Side-chain swaps in a nanobody against an Rv0428c-like SH3 domain protein

The target is the histone acetyltransferase Rv0428c-like SH3 domain-containing protein from Micrococcaceae.

Target sequence: MESDFFDTLPTGRRVVLRYRLPACEVPAGAPRYSDALGSFLGFQGASVRILTRSGEVLVPLASVTLAKEVPEAPARRRPREPYSGA

Starting nanobody, numbered sequentially along the chain: QVQLVESGGGLVQAGGSLRLSCAASGSISSFDLVGWYRQAPGKQRELVAVITRDGTPLYADSVEGRSTISSDNAKNTVYLQLSSLKPEDTAVYYCNAEVVRRRPGEPYESYWGQGTQVTVSS

Modelled complex:
Amino acid sequence: MESDFFDTLPTGRRVVLRYRLPACEVPAGAPRYSDALGSFLGFQGASVRILTRSGEVLVPLASVTLAKEVPEAPARRRPREPYSGA
Amino acid sequence: QVQLVESGGGLVQAGGSLRLSCAASGSISSFDLVGWYRQAPGKQRELVAVITRDGTPLYADSVEGRSTISSDNAKNTVYLQLSSLKPEDTAVYYCNAEVVRRRPGEPYESYWGQGTQVTVSS
Repeated sequence: MESDFFDTLPTGRRVVLRYRLPACEVPAGAPRYSDALGSFLGFQGASVRILTRSGEVLVPLASVTLAKEVPEAPARRRPREPYSGA
Repeated sequence: QVQLVESGGGLVQAGGSLRLSCAASGSISSFDLVGWYRQAPGKQRELVAVITRDGTPLYADSVEGRSTISSDNAKNTVYLQLSSLKPEDTAVYYCNAEVVRRRPGEPYESYWGQGTQVTVSS
């Protein structure tokens, strides 16, 4: 599913990826998911490269549970809705 | 193989400007991303600015508004204009060109220059 999304996505497009955190990085009771928001830079091995505000991150494709393109709307965006894990 | 050679680094006072150049031994238009990374002592290498095949510039948040990346495909050269330089911009700046794959496991081509030192004094 997520690989079909990336098949036609140009490099540089802005995306959000929700991904599952490894159990060793999750405190008891904390959410098991996180989001990566930024520009798609392709793949490195089996990971998706995303340029975020804090720099480039690698997100293992196998951990991605949601991927979608988001607009490049800068100022005046409403705060993101809180999300709940499964 | 493509060889990349950086130039234009040096010592500059805070608030100053530099233009970095990256000359490629072959066509840069064949790459999906061409641009600049930097590495300060004791830190991980970080993306500064890249330009996509279709000419779209992407900037790290730390340099957005203070840098301009451009390319001259006829000269196989990529430029990074840095302005309003801060001591925190001190690093070795590396040119990078890569063919980005959109599927996991596909061959990955990435080429790096030798780096050029930028030192910003306070």

All structures and outcomes here are computed predictions, not measurements, and real binding may differ.

Round 1. P104I, in the binder's CDR3, would seem to leave predicted affinity higher. The proline rests against target F43, A46 and L61, whereas the isoleucine settles on L61, and binder D32 gains a backbone hydrogen bond to target T11. A larger aliphatic side chain plausibly suits this hydrophobic patch, though removing proline may also free the loop. The swap is carried forward.

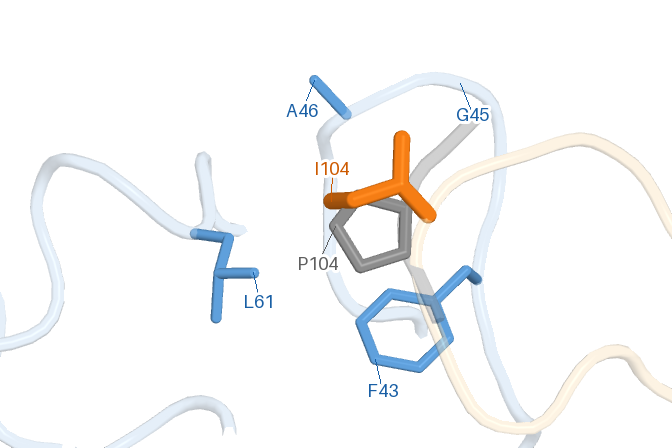
P104I beside target F43, G45, A46 and L61, with the old side chain gray, the new one orange and target residues blue. Throughout, dashed lines are the polar contacts of just the one model drawn; the discussion ignores those that don't recur across predictions.

Round 2. With T52N in CDR2, the binder is predicted to hold the target far less tightly than the best design so far. The threonine sits against target T11, and the asparagine variant cannot be placed reliably on the target. A more polar side chain may be a poor substitute at this small contact.

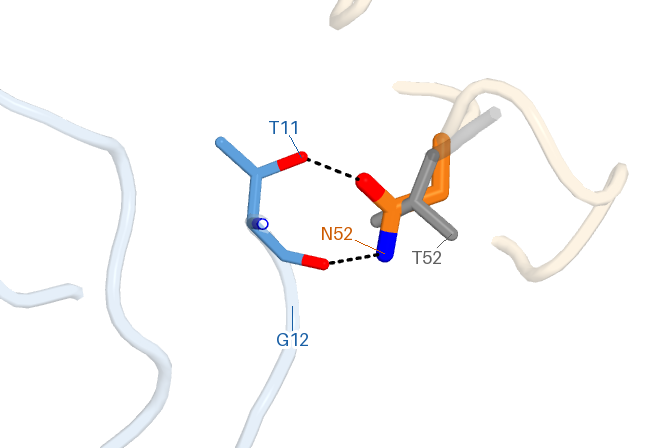
T52N beside target T11 and G12.

Round 3. The swap is R102F in CDR3, and computed affinity falls far below that of the best design so far. The arginine only grazes target F6 and D7, yet with phenylalanine no dependable binding arrangement emerges. Arginine's reach and hydrogen-bond donors may matter near this acidic stretch of helix.

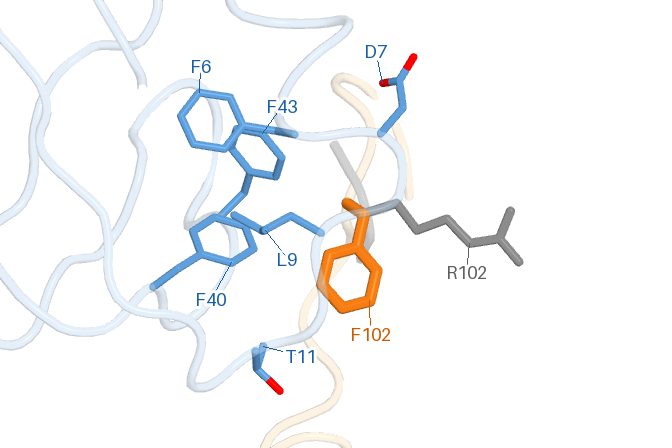
R102F with target F6, D7, L9, T11, F40 and F43.

Round 4. The predicted binding verdict on T52L in CDR2 is much worse. Threonine's contact with target T11 gives way to a complex too uncertain to interpret. Since a polar and a hydrophobic replacement both lose, the position probably depends more on threonine's compact shape than on polarity alone.

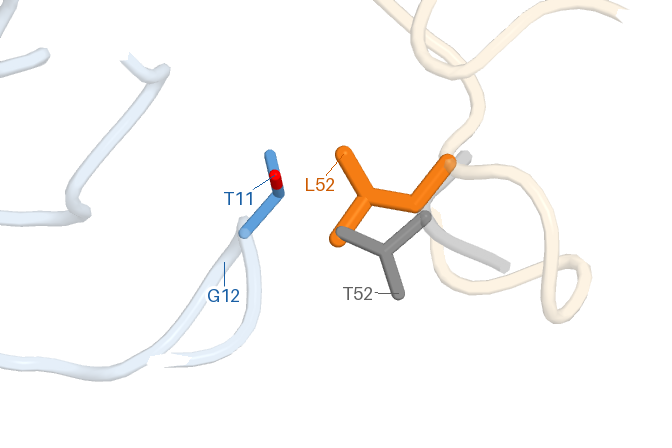
T52L beside target T11 and G12.

Round 5. It would seem that Y59L, in CDR2, leaves modelled affinity lower. Tyrosine and leucine each just brush target L51, but the backbone hydrogen bond from binder D32 to target T11 disappears. The effect may be indirect, with the tyrosine helping to position the binder's loops.

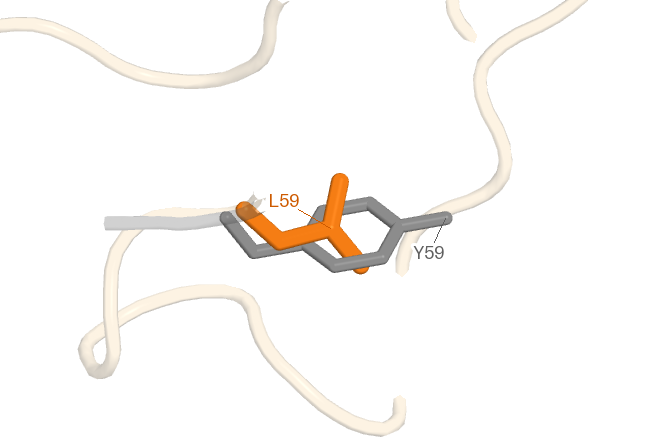
Y59L, with no target residue near enough to draw.

Round 6. With L33I in CDR1, the binder is expected to bind much less tightly. Both isomers lie against target T11 and L41, so the contacts alone do not explain the drop. One possibility is that branching next to the backbone spoils a fit that needs leucine's exact shape.

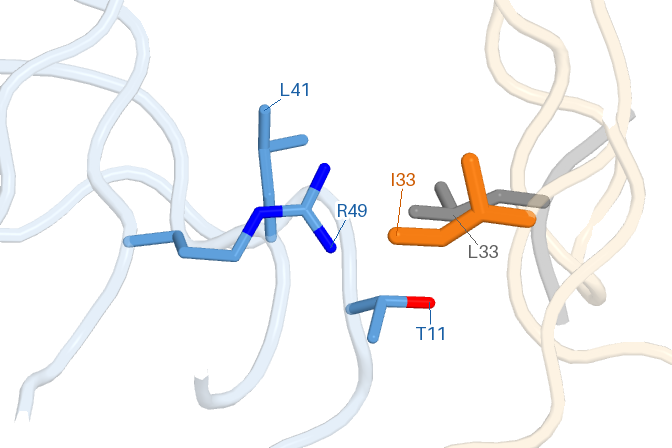
L33I with target T11, L41 and R49.

Round 7. The binder takes T52S in CDR2, and predicted affinity decreases relative to the best design so far. Serine keeps the hydroxyl but lacks the methyl group, and the contact with target T11 becomes marginal. The loss is milder than with asparagine or leucine, suggesting that this site tolerates shrinking better than growing. T52 stays.

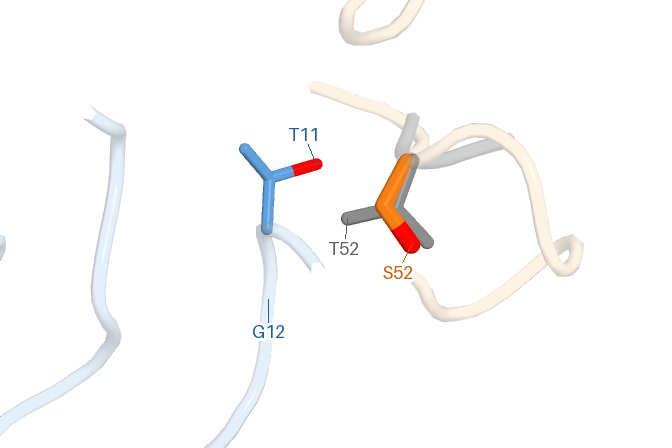
T52S beside target T11 and G12.

Round 8. For R103Y in CDR3, the computed verdict is weaker binding. The arginine only skims target D7, while the tyrosine presses against it. Closer contact need not be better contact: a neutral ring presumably offers a carboxylate less than a nearby positive charge does.

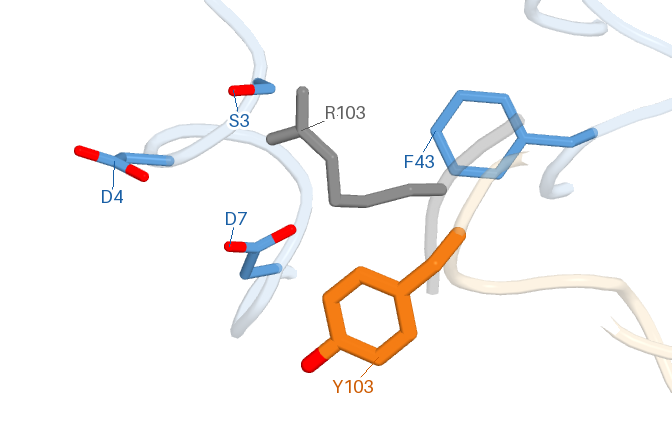
R103Y with target S3, D4, D7 and F43.

Round 9. P107D, in CDR3, appears to leave predicted affinity lower. The proline lightly touches target F43, and the aspartate finds no lasting partner. So faint a contact explains little, and proline's restraint on the loop may be the greater loss.

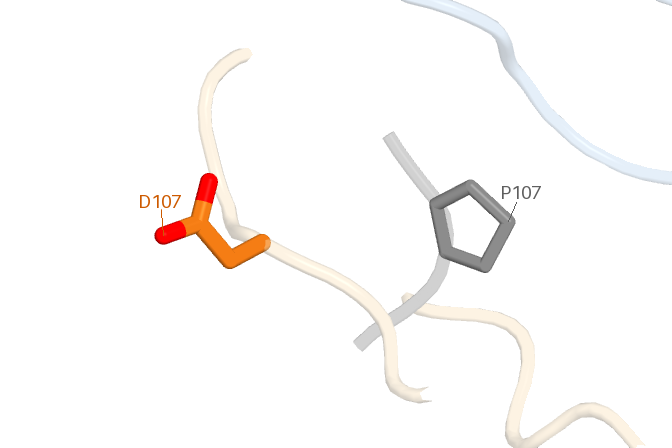
P107D, with the old binder overlaid on the new pose and no target residue near enough to draw.

Round 10. With D32Q+G105T, the binder is modelled as binding less tightly. In CDR1, glutamine preserves the backbone hydrogen bond to target T11. In CDR3, threonine loses the main-chain hydrogen bond that glycine makes with target G45. Glycine may allow a backbone conformation that threonine resists, but neither swap is tested alone.

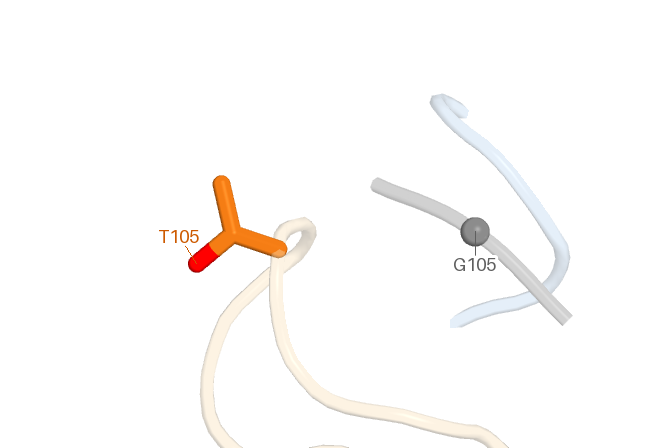
G105T, with the old binder overlaid on the new pose and no target residue near enough to draw.

Round 11. The swaps are V100I+R101Q in CDR3, and predicted affinity rises above that of the best design so far. Isoleucine keeps valine's contacts with target T11 and G42 and also reaches L41. Where the arginine only grazes target F43, glutamine lies against it, pairs with it backbone to backbone, and hydrogen-bonds to the backbone of target G45. Binder Y37 and L47 now meet target E56, and binder R102 bonds to the backbone of target F6, although binder D32 loses its bond to T11. The loop seems to fit the target strand more closely, with the credit belonging to the pair. Both swaps are carried forward.

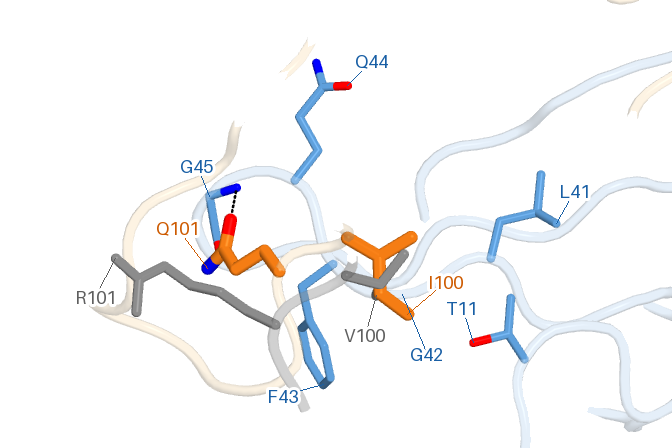
V100I+R101Q with target T11, L41, G42, F43, Q44 and G45.

Round 12. The verdict on L33F+R103K is a large decline in predicted binding. In CDR1, phenylalanine keeps leucine's contact with target L41 but loses T11. In CDR3, lysine lies against target D7, where arginine only brushes D7 and F43. Given round 6, a misfit at position 33 is a reasonable suspect, though the lysine may contribute.

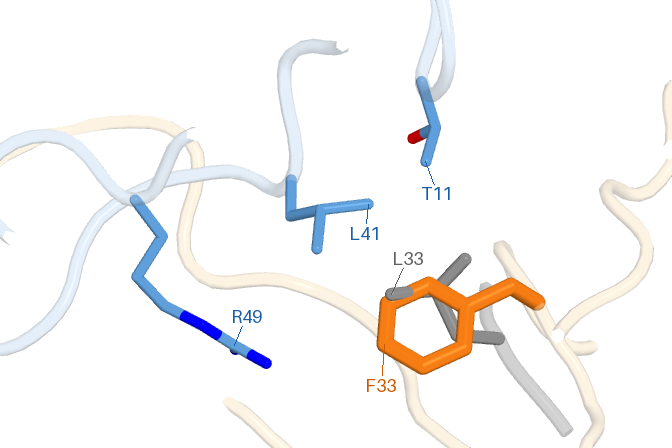
L33F with target T11, L41 and R49.

Round 13. It would seem that L58S+I104V leaves computed affinity far lower. In CDR2, leucine covers target G12 and S39, while serine hydrogen-bonds to S39 and touches L51. In CDR3, isoleucine by now reaches target F43, A46 and L61, and valine falls short of L61. Binder Y37 and L47 also lose hold of target E56. Both swaps remove hydrophobic surface, which the new hydrogen bond apparently cannot repay.

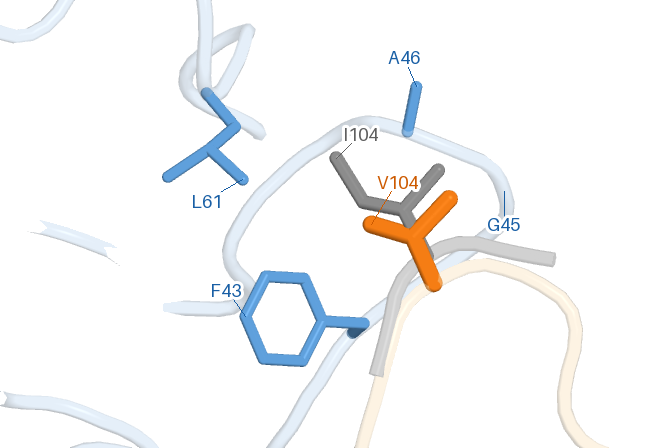
I104V with target F43, G45, A46 and L61.

Round 14. With V99K in CDR3, the binder is predicted to bind about as tightly as before. Neither residue makes a persistent contact with the target, which probably explains why the added charge is tolerated. The swap is not kept.

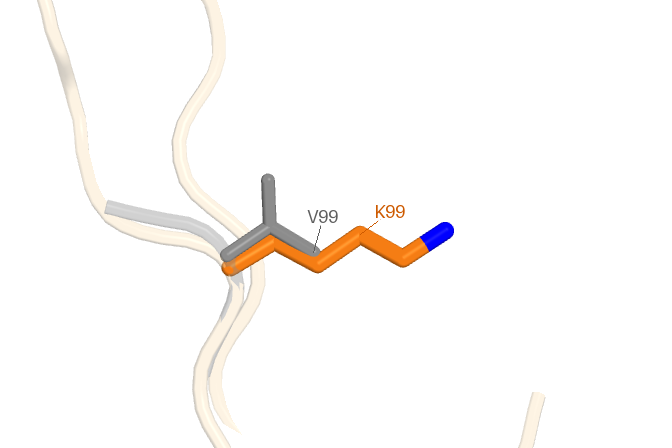
V99K, with no target residue near enough to draw.

Round 15. The binder takes Y108A in CDR3, and modelled affinity increases over the best design so far. The tyrosine just grazes target R49, alanine has no consistent partner, and binder Y37 loses its packing against target E56 while keeping the hydrogen bond. These contacts do not explain the gain, though shedding a bulky ring may let the loop settle. The swap is carried forward.

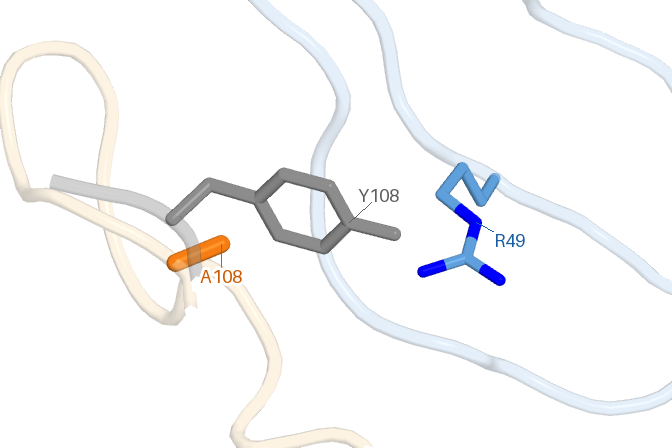
Y108A beside target R49.

Round 16. For L58R+I100L, the predicted verdict is much weaker binding. In CDR2, arginine trades leucine's packing against target G12 and S39 for a hydrogen bond to S39, contact with L51 and a salt bridge to E72. Position 100 in CDR3 still meets target T11 and L41. However, binder L33 parts from target T11, and binder Y37 and L47 lose their interactions with target E56. The new polar contacts seem to come at the expense of the wider fit, though either swap could be responsible.

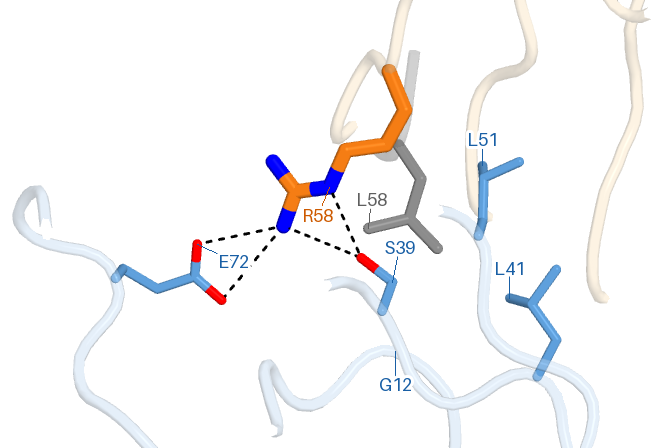
L58R with target G12, S39, L41, L51 and E72.

Round 17. D32F+E98Y appears to leave predicted affinity far lower. Beforehand, D32 in CDR1 only skims target T11, while E98 in CDR3 forms a salt bridge with target R49. The variant's placement is too uncertain to read contacts from. Tyrosine cannot supply that charge pair, a plausible cause that is not separable from the other swap.

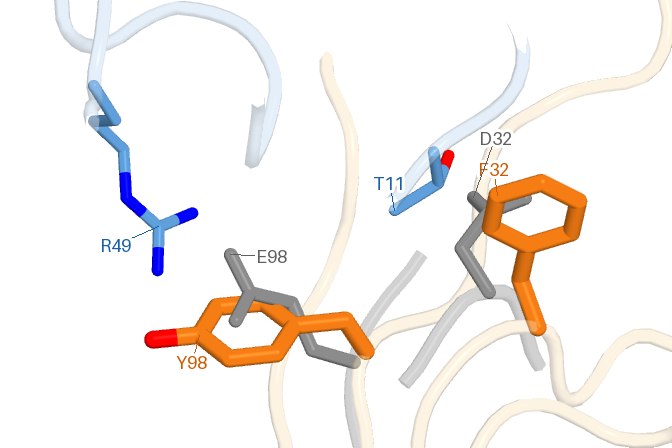
D32F+E98Y, overlaid on the earlier design's pose, with target T11 and R49.

Round 18. With D32F+R102K, the binder is expected to bind far less tightly. D32 has only its faint contact with target T11, but R102 now hydrogen-bonds to the backbone of target F6, D7 and L9. The variant yields no trustworthy complex. Lysine keeps the charge yet probably cannot reproduce the spread of bonds from arginine's flat guanidinium group. D32F is shared with round 17, however, and could account for both losses.

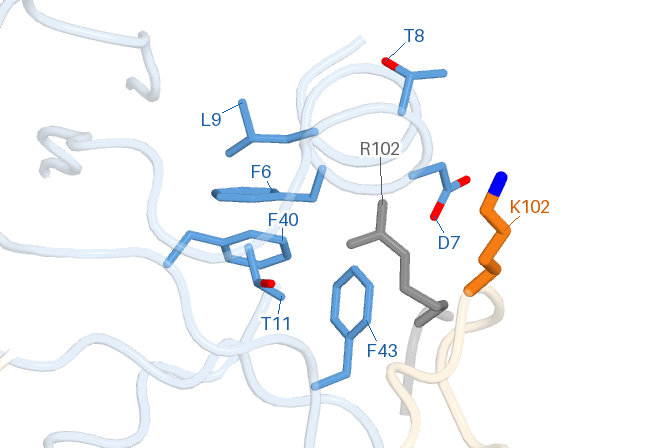
R102K with target F6, D7, T8, L9, T11, F40 and F43.

Round 19. The swap is L33G in CDR1, and computed affinity drops far below that of the best design so far. Glycine removes the side chain that spans target T11 and L41, and the binder can no longer be positioned with confidence. Together with the isoleucine and phenylalanine variants, this suggests a site matched to leucine in both size and shape.

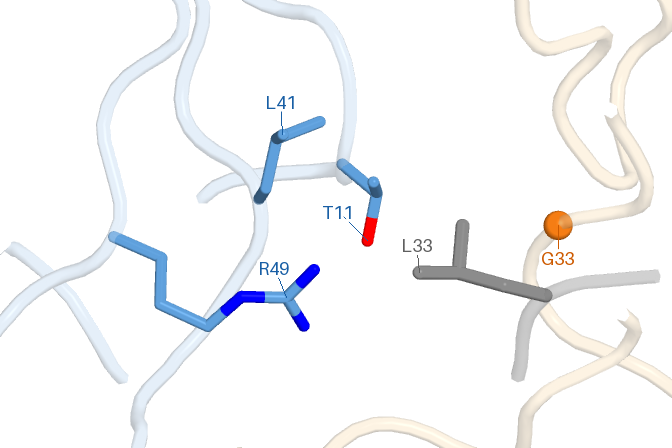
L33G with target T11, L41 and R49.

The best design overall carries V100I+R101Q+P104I+Y108A, all in CDR3. It is predicted to bind far better than the starting nanobody, with moderate confidence in the modelled interface.

Final sequence: QVQLVESGGGLVQAGGSLRLSCAASGSISSFDLVGWYRQAPGKQRELVAVITRDGTPLYADSVEGRSTISSDNAKNTVYLQLSSLKPEDTAVYYCNAEVIQRRIGEPAESYWGQGTQVTVSS

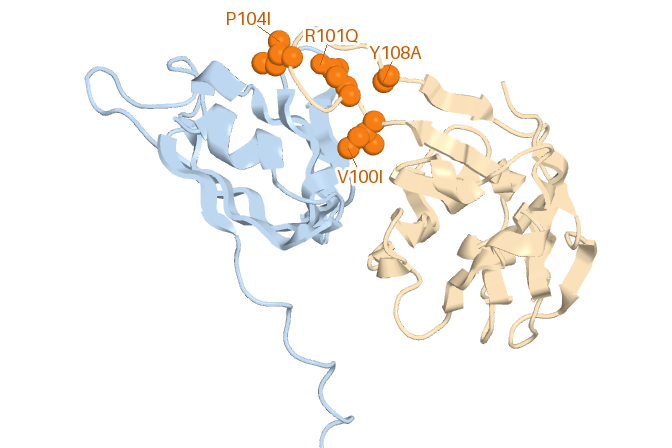
The whole final complex, with the target pale blue, the binder pale orange and side chains that differ from the start as orange spheres.

The predictions favor a binder with closely fitted, mostly aliphatic side chains in two areas. Around target T11, G12, S39 and L41, they prefer leucine at binder positions 33 and 58, threonine at 52 and isoleucine at 100. At the patch formed by target F43, A46 and L61, they prefer isoleucine at 104. Nearby, glutamine at binder position 101, favored together with I100, supplies hydrogen bonds to the target backbone.

Polar partners complete the modelled interface. Binder D61 and E98 pair with target R53 and R49 respectively, binder R103 pairs with target D7, and binder R102 donates hydrogen bonds to the backbone of target F6, D7 and L9. From the binder's framework, Y37 bonds to target E56, and L47 rests against target L51 and E56.

At the binder's margins, the predictions tolerate lysine at 99 and favor alanine over tyrosine at 108, but they prefer to keep Y59 and P107 despite their light contacts. They argue against reshaping L33 or T52 and against aromatic replacements for R102 or R103. Less firmly, because the evidence comes from paired swaps, they discourage polar residues at 58, phenylalanine at 32, and giving up E98 or G105.